# Designing a minibinder against a bacterial Sel1 repeat family protein

Target, a bacterial Sel1 repeat family protein: MRRLFAFSTVLLLAAPAWADFDDGLAAYDRGDYGTAFEEFLPLAEQGDAWPQILLGAMYYFGEGVEKDYAEAMKWYLLAAEKGNEVARVALDEIASEMTHDQIAEAQRLAAEWWEDYQSRQ

Starting binder: SKKPEELREKIYDLLEELQKRFVDILAKMIRKGKGPVKEFFDQLKKMQEAEEEVEENPDLSEEELEEIIEELEEIEEYFDEMEEEVNQ

In silico complex, binder last:
Amino acid sequence: MRRLFAFSTVLLLAAPAWADFDDGLAAYDRGDYGTAFEEFLPLAEQGDAWPQILLGAMYYFGEGVEKDYAEAMKWYLLAAEKGNEVARVALDEIASEMTHDQIAEAQRLAAEWWEDYQSRQ
Amino acid sequence: SKKPEELREKIYDLLEELQKRFVDILAKMIRKGKGPVKEFFDQLKKMQEAEEEVEENPDLSEEELEEIIEELEEIEEYFDEMEEEVNQ
């Protein structure tokens, strides 16, 4: 049996969680970044890679939040840990715009998030 | 006429190519701050549903498999349009 997706992508979210992600995407597209952030954050905190990537983009561009490259890289690192190829591309691009200190901060934030996440399992 | 095995193989080949294109196009959309990301993610959902249907239903008819191929070819056309837009 052949499996074409390396992971079942975060689209295996439970039906209510998928609806929240979909609502967040719609809000994002219309520029309602407050609503988008409110929809993406709880899903990202549950470890879902696609909401994490959207949060990363929001911090990268300063959409609904103050621009923060370390926070953006943190979310991209967490999504990339799940094998998400888009996150890996985003990491390569953002790293070229960051200082070594900013990268170290992002790695520390990701490690702290991961430690907290493991305590919640 | 085509055999179901050949149609299943075509579906998997289409899905594999579409997955690679999805990643490339979405990365560009996010980098450039371009939408619409919701409609684009709807395509990924359709691709996943197609894969699950083929994997979970070994007895799909030739007609049913051809319908799935048609859906995937519509996604391919959508990606053609989006790829043009993000490469501007």
């Amino acid at each position: 049996m052949r499996r074409l997706f390396a992971f079942s992508t975060v689209l295996l979210l439970a039906a209510p969680a998928w609806a929240d992600f979909d609502d967040g995407l719609a809000a994002y597209d219309r520029g309602d970044y407050g609503t988008a952030f409110e929809e993406f954050l709880p899903l990202a905190e549950q470890g879902d890679a696609w909401p994490q990537i959207l949060l990363g983009a929001m911090y990268y561009f300063g959409e609904g939040v103050e621009k923060d490259y370390a926070e953006a890289m943190k979310w991209y690192l967490l999504a990339a840990e799940k094998g998400n190829e888009v996150a890996r591309v985003a990491l390569d691009e953002i790293a070229s715009e960051m200082t070594h200190d900013q990268i170290a901060e992002a790695q520390r934030l990701a490690a702290e998030w991961w430690e907290d996440y493991q305590s919640r399992q | 006429s085509k055999k179901p095995e050949e149609l299943r193989e075509k579906i998997y080949d289409l899905l594999e190519e579409l997955q690679k294109r999805f990643v490339d196009i979405l990365a560009k959309m996010i980098r450039k701050g371009k939408g619409p990301v919701k409609e684009f993610f709807d395509q990924l959902k359709k691709m996943q549903e197609a894969e699950e249907e083929v994997e979970e239903n070994p007895d799909l008819s030739e007609e049913e498999l051809e319908e799935i191929i048609e859906e995937l070819e519509e996604i391919e056309e959508y990606f053609d349009e989006m790829e043009e837009e993000v490469n501007q």

Every structure and every judgment of binding here comes from computation, not from experiment.

1. The first candidate makes two replacements in the binder's second helix, Lys38Met and Phe41Trp. Lys38 forms a salt bridge with target Asp22, while Phe41 rests against target Phe21, Leu25, Trp50 and Leu54. The pair is predicted to be severely damaging, and the starting binder stays as the template. No reliable bound arrangement emerges. The lost charge, the bulkier ring or both could be responsible.

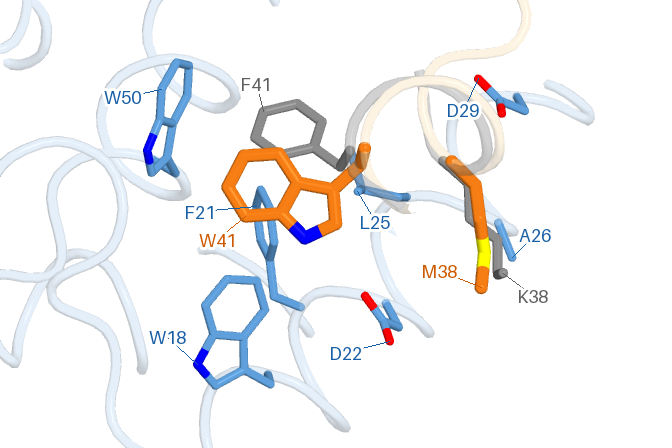
Phe41Trp and Lys38Met near target Phe21, Asp22, Leu25 and Trp50, with old side chains in gray, new ones in orange and target residues in blue. Dashes in these pictures mark polar contacts in a single prediction; only those that persist from model to model count as bonds in the text.

2. Next come Val23Glu and Val37Leu. Val23, in the first helix, touches target Glu85 and Val86, and Val37, in the second, touches target Leu25 and Tyr28. This candidate is computed to be favorable and becomes the template. Glu23 lies against target Leu11 and Val86, while Leu37 keeps the partners valine had. The longer leucine may fill that hydrophobic patch better, though neither replacement is tested alone.

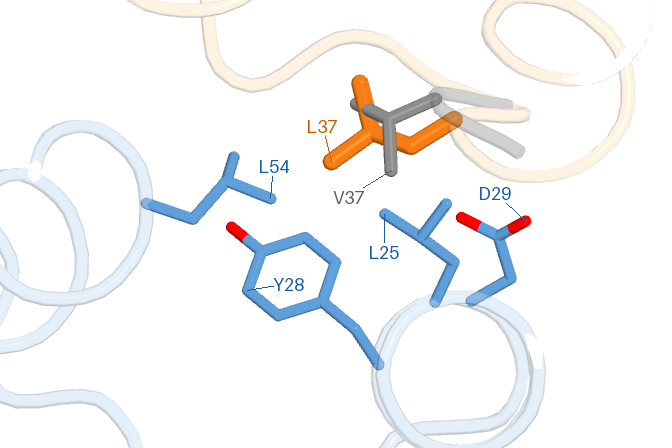
Val37Leu with target Leu25, Tyr28, Asp29 and Leu54.

3. Ile30Val shortens a first-helix residue that only grazes target Ile53, Ala57, Phe61, Tyr76 and Val86. It is predicted to be tolerated, with no real gain, so the template stands. Val30 settles against target Ile53, suggesting that either branched side chain serves here.

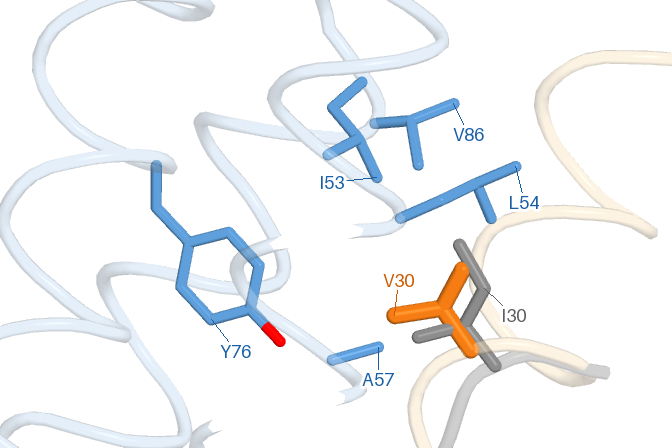
Ile30Val among target Ile53, Leu54, Ala57, Tyr76 and Val86.

4. Glu9Asn removes a first-helix charge that pairs with target Arg2. The computed effect is neutral, and the template is unchanged. Asn9 merely brushes target Met1. A salt bridge to the target's probably flexible tip seems to be worth little.

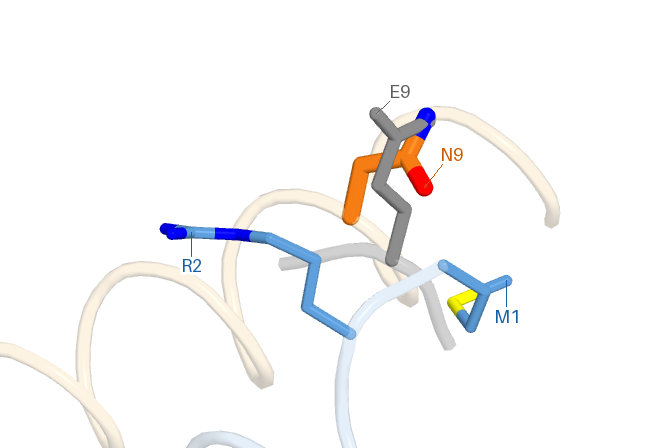
Glu9Asn beside target Met1 and Arg2.

5. This candidate combines Gln19Val, Glu23Trp and Glu51Arg. Gln19 and Glu23 both touch target Leu11, Glu23 also meets Val86, and Glu51 has no stable partner. The set is computed to be strongly unfavorable and is dropped. Trp23 spreads over target Trp50, Asn84, Glu85 and Val86, but Val19 and Arg51 hardly reach the target. Wider contact at one position does not guarantee a better design, and the blame cannot be divided.

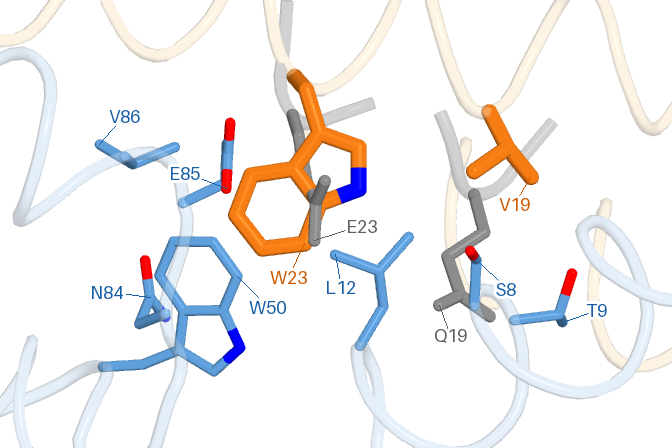
Glu23Trp and Gln19Val near target Ser8, Trp50, Asn84, Glu85 and Val86.

6. Leu26Ile and Lys45Glu alter one residue in each helix. Leu26 sits on target Trp50 and Val86, while Lys45 lies along target Trp18 and pairs with Asp22. Predicted to be damaging, the candidate is set aside. Ile26 keeps both partners, whereas Glu45 has no lasting contact. Reversing a charge near an acidic target residue is the likelier cause, although isoleucine's shape may contribute.

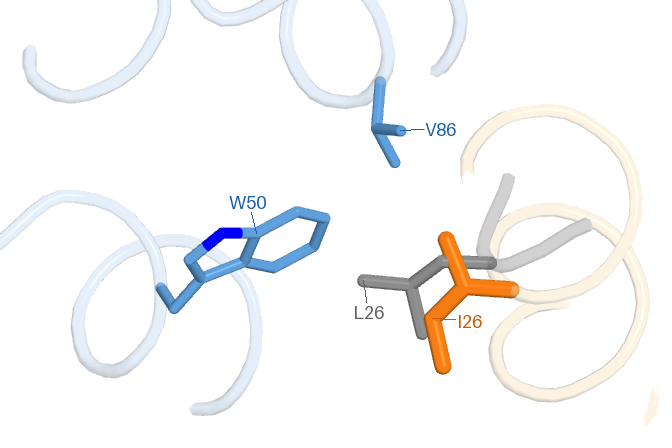
Leu26Ile against target Trp50 and Val86.

7. Phe22His, Pro36Lys and Phe41Ala come together. Phe22 contacts target Trp50, the loop residue Pro36 skims target Asp29, and Phe41 nestles among target Trp18, Phe21, Leu25 and Trp50. The result is predicted to be highly damaging, and the template is retained. His22 loses its hold, Ala41 scarcely reaches target Leu25, and Lys36 remains marginal. Stripping two phenylalanines from around target Trp50 probably hollows out the hydrophobic center of the interface.

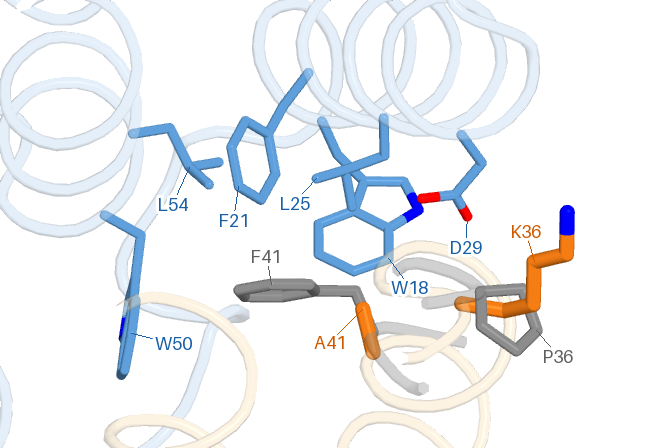
Phe41Ala and Pro36Lys with target Trp18, Phe21, Leu25, Asp29 and Trp50.

8. Gly33Lys adds a side chain in the loop between the binder's first two helices, where glycine only just touches target Phe61. The replacement is computed to be favorable and joins the template. Lys33 lies against target Phe61 and forms a salt bridge with Glu63. Lysine plausibly suits the spot because its hydrocarbon stem can cover a ring while its charged tip reaches an acid.

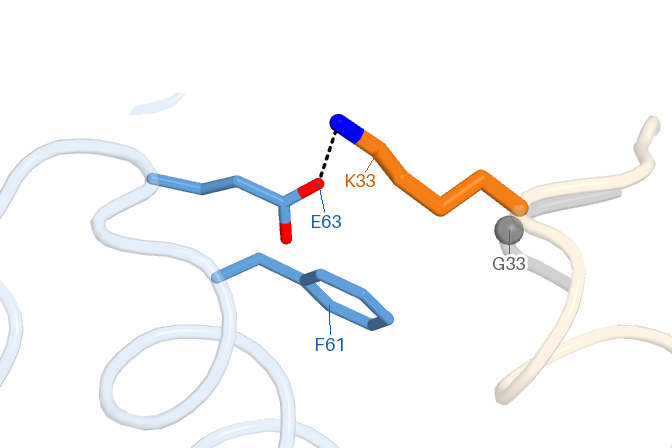
Gly33Lys next to target Phe61 and Glu63.

9. The replacements here are Ala27Ile, Lys34Leu and Gln48Val. Ala27 barely reaches target Val86 and Val89, the loop residue Lys34 has no steady partner, and Gln48 hydrogen-bonds to target Trp18 and the backbone of Leu11. Together they are predicted to be advantageous, giving a new template. The binder shifts on the target, and Lys33 loosens from target Phe61. Ile27 now presses on target Val86 and Val89, Leu34 on Tyr28, Leu54 and Ala57, and Val48 on Phe5, Val10 and Leu13. Added hydrophobic burial is the likely benefit, but this candidate cannot show which site matters most.

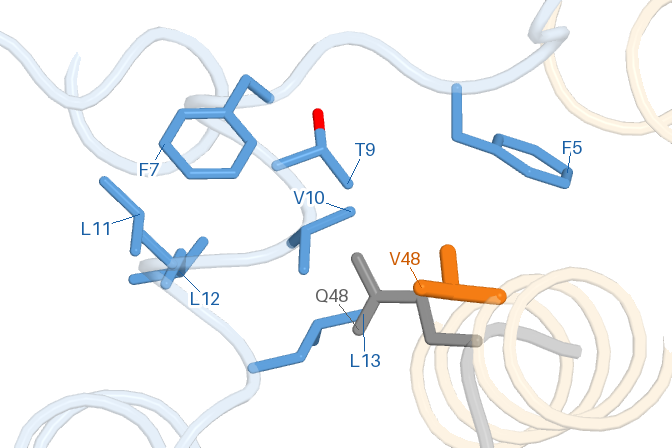
Gln48Val beside target Phe5, Val10, Leu11 and Leu13.

10. Tyr12Ile, Glu16Lys and Leu34Phe follow. Tyr12 grazes target Leu4, Glu16 touches Leu4 and pairs with Arg2, and Leu34 occupies the target's Tyr28, Leu54 and Ala57 patch. This combination is computed to be very unfavorable and is discarded. The binder moves, and although Ile12 meets target Leu4, neither Lys16 nor Phe34 holds a contact. Lysine may be repelled by target Arg2, and the ring may not fit where leucine does.

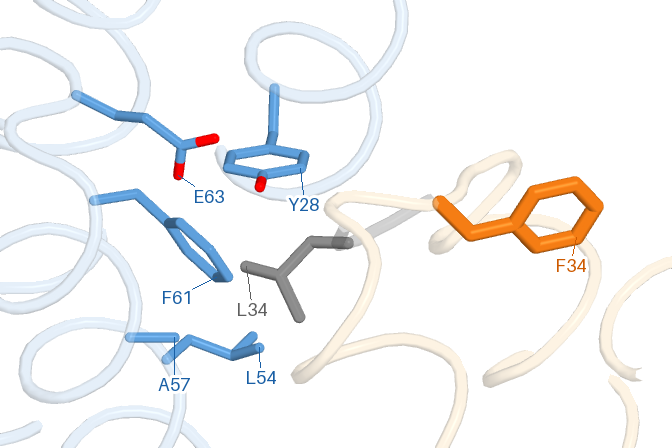
Leu34Phe with target Tyr28, Leu54, Ala57, Phe61 and Glu63.

11. Tyr12Leu is paired with Leu34Lys, changing the residue that grazes target Leu4 and the one on the Tyr28 patch. The candidate is predicted to be damaging, so the template holds. Leu12 gains contact with target Leu4, but Lys34 finds no partner, and binder Leu37 loses target Leu54. A charged side chain seems a poor substitute on this hydrophobic surface.

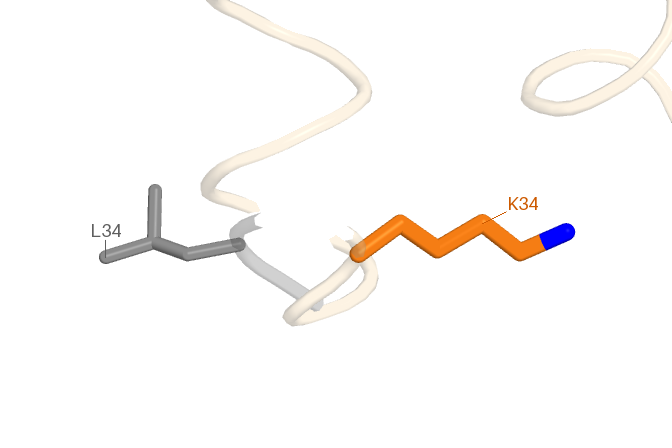
Leu34Lys, with the old binder laid onto the new pose and no target residue near enough to draw.

12. Lys38Glu and Lys45Met remove two positive charges from the second helix. Lys38 pairs with target Asp22, and Lys45 lies along target Leu13 and Trp18. The computed outcome is unfavorable, and neither is kept. Met45 retains target Trp18, while Glu38 sits close to the like charges of target Asp22 and Asp29. Repulsion there is a reasonable explanation, though it is not isolated.

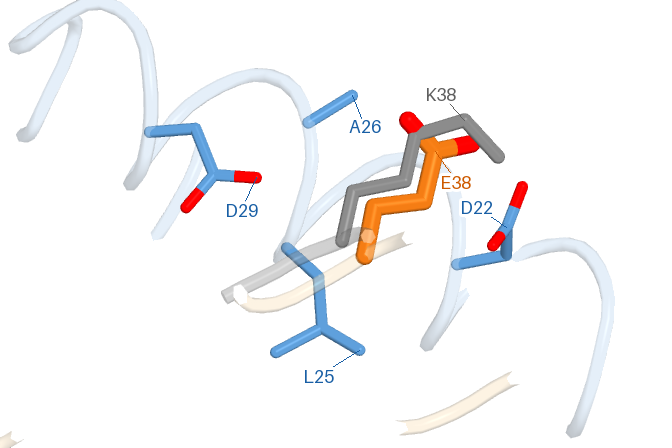
Lys38Glu near target Asp22, Leu25, Ala26 and Asp29.

13. Leu34Ile, on its own, changes only the branching of the residue on target Tyr28, Leu54 and Ala57. It is predicted to be damaging, and leucine stays. Ile34 makes no stable contact, and binder Leu37 slips off target Leu25. Since isoleucine is similarly hydrophobic, the site appears to select for shape, perhaps because branching next to the backbone suits this loop poorly.

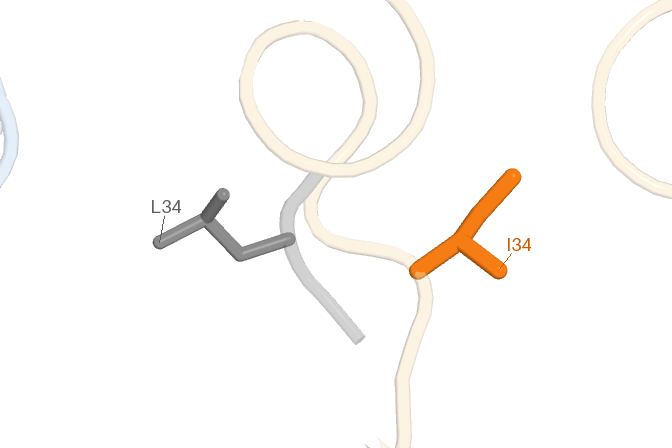
Leu34Ile, with the old binder superposed on the new pose and no target residue within drawing range.

14. Leu37Phe, Val48Ala and Glu52Met all fall in the second helix. Leu37 touches target Leu25, Tyr28 and Leu54, Val48 touches Phe5, Val10 and Leu13, and Glu52 pairs with Arg3. The trio is predicted to be tolerated but does not displace the template. Phe37 keeps target Tyr28 and the backbone hydrogen bond to Asp29, Ala48 and Met52 disengage, and binder Leu34 loses target Tyr28 and Leu54. The contacts do not explain why so much loss costs so little.

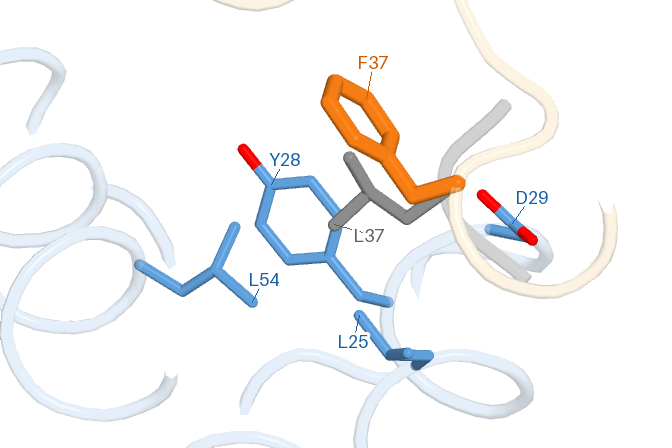
Leu37Phe with target Leu25, Tyr28, Asp29 and Leu54.

15. Ile27Leu swaps isomers at the position facing target Val86 and Val89. The replacement is computed to be neutral, and the template keeps isoleucine. Leu27 touches the same two valines, so this site appears less particular about shape than position 34.

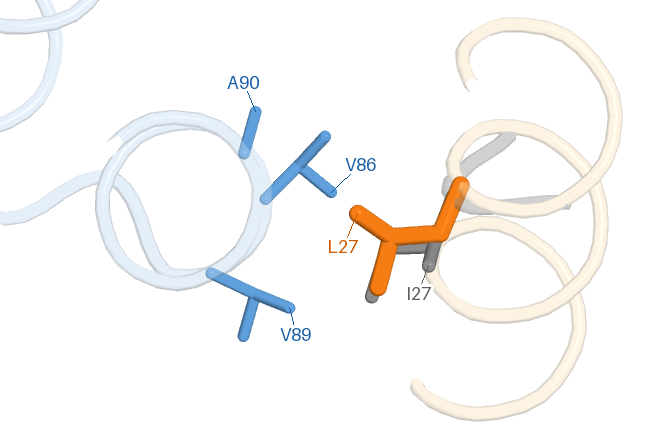
Ile27Leu facing target Val86, Val89 and Ala90.

16. Phe22Tyr adds a hydroxyl to the ring resting on target Trp50. This single replacement is predicted to be severely damaging and is rejected. Tyr22 contacts target Val10 instead, while binder Leu26 loses target Val86 and binder Leu34 loses target Tyr28 and Leu54. A polar group is probably costly to bury here, which would also fit the loss of contact with histidine in candidate 7.

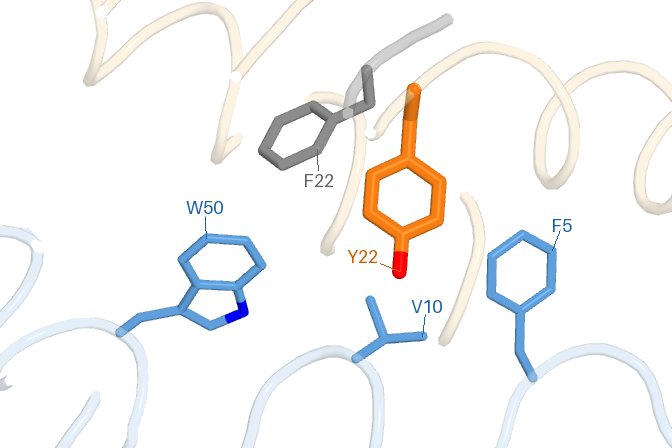
Phe22Tyr near target Phe5, Val10 and Trp50.

17. Lys38His replaces the residue that pairs with target Asp22 and lies over Leu25 and Ala26. It is computed to be unfavorable, leaving the template as it is. His38 still touches target Asp22 and Leu25 and keeps the backbone hydrogen bond to Asp29, but the salt bridge is gone. Together with the methionine and glutamate candidates, this suggests a preference for a long, positive side chain.

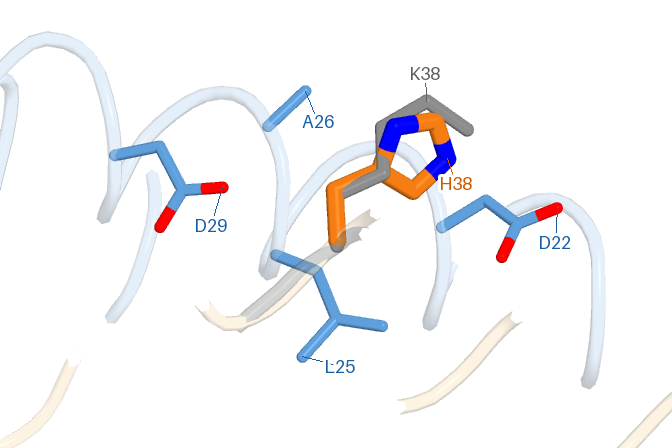
Lys38His with target Asp22, Leu25, Ala26 and Asp29.

18. Gln19Val and Lys33Trp change a residue lying on target Phe5 and one that now only skims target Phe61. The pair is predicted to be strongly damaging and is not adopted. Both new side chains barely meet those rings, and binder Lys38 loses its salt bridge to target Asp22. Val19 also appears in candidate 5, which makes it a suspect, perhaps for its short reach or weak helix preference, but it is never tested alone.

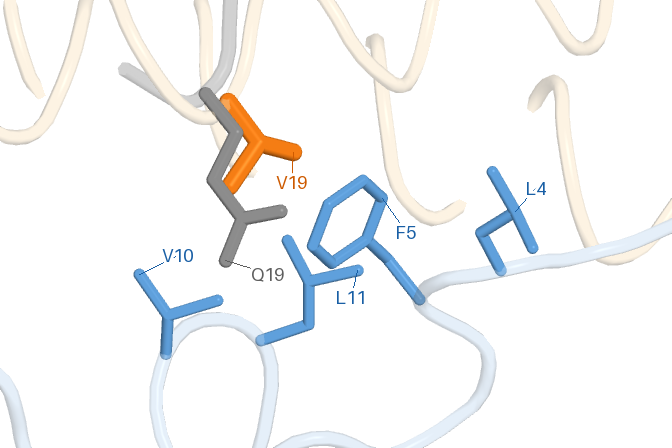
Gln19Val near target Leu4, Phe5, Val10 and Leu11.

19. Gln19Gly and Leu34Lys alter the residues on target Phe5 and on the Tyr28 patch. Computed to be unfavorable, they leave the template in place. Gly19 only brushes target Phe7, and Lys34 again has no steady partner. The outcome resembles that of candidate 11, so losing Leu34 may be explanation enough.

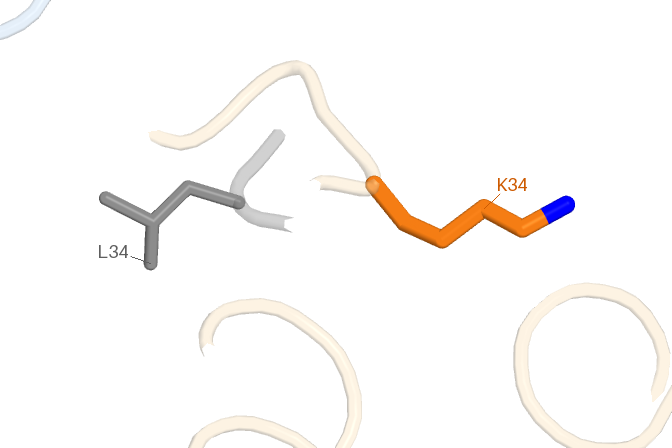
Leu34Lys, with the old binder overlaid on the new pose and no target residue close enough to show.

The best design is candidate 9, which carries Val23Glu, Ala27Ile, Gly33Lys, Lys34Leu, Val37Leu and Gln48Val. Its modelled interface is confident, and it is predicted to be far more favorable than the starting binder.

Final binder: SKKPEELREKIYDLLEELQKRFEDILIKMIRKKLGPLKEFFDQLKKMVEAEEEVEENPDLSEEELEEIIEELEEIEEYFDEMEEEVNQ

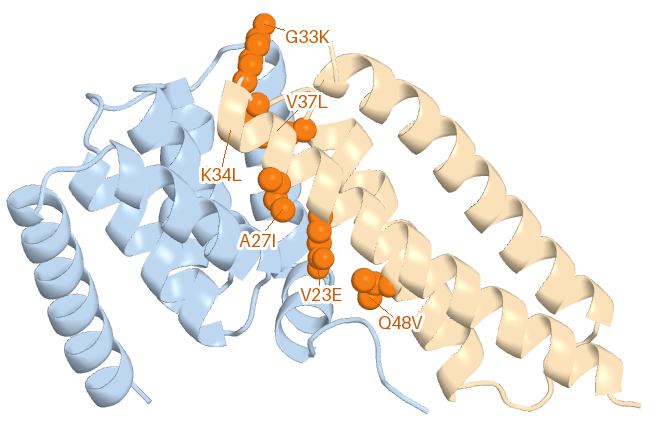
The final complex, with the target in pale blue, the binder in pale orange and side chains that differ from the start as orange spheres.

The predictions favor a hydrophobic center around target Trp50, built from binder Phe22, Leu26 and Phe41. The evidence is clearest for phenylalanine at position 22, while Phe41 is supported only by combined replacements. In the binder's loop, they favor leucine at 34 against target Tyr28, Leu54 and Ala57, with Leu37 alongside. They also favor lysine at 38, facing target Asp22, and more tentatively Lys45 and Gln19. Lys33 is predicted to help when introduced, although its contacts fade in the final pose. There is more freedom at binder positions 27 and 30, which accept similar aliphatic side chains, and apparently at 9, 37, 48 and 52.

The predictions argue against polar rings at binder position 22, against isoleucine, phenylalanine or lysine at 34, and against giving up the positive charge at 38. Tryptophan or alanine at 41, glutamate at 45, lysine at 16 and valine at 19 also call for caution, though each appears only alongside other replacements.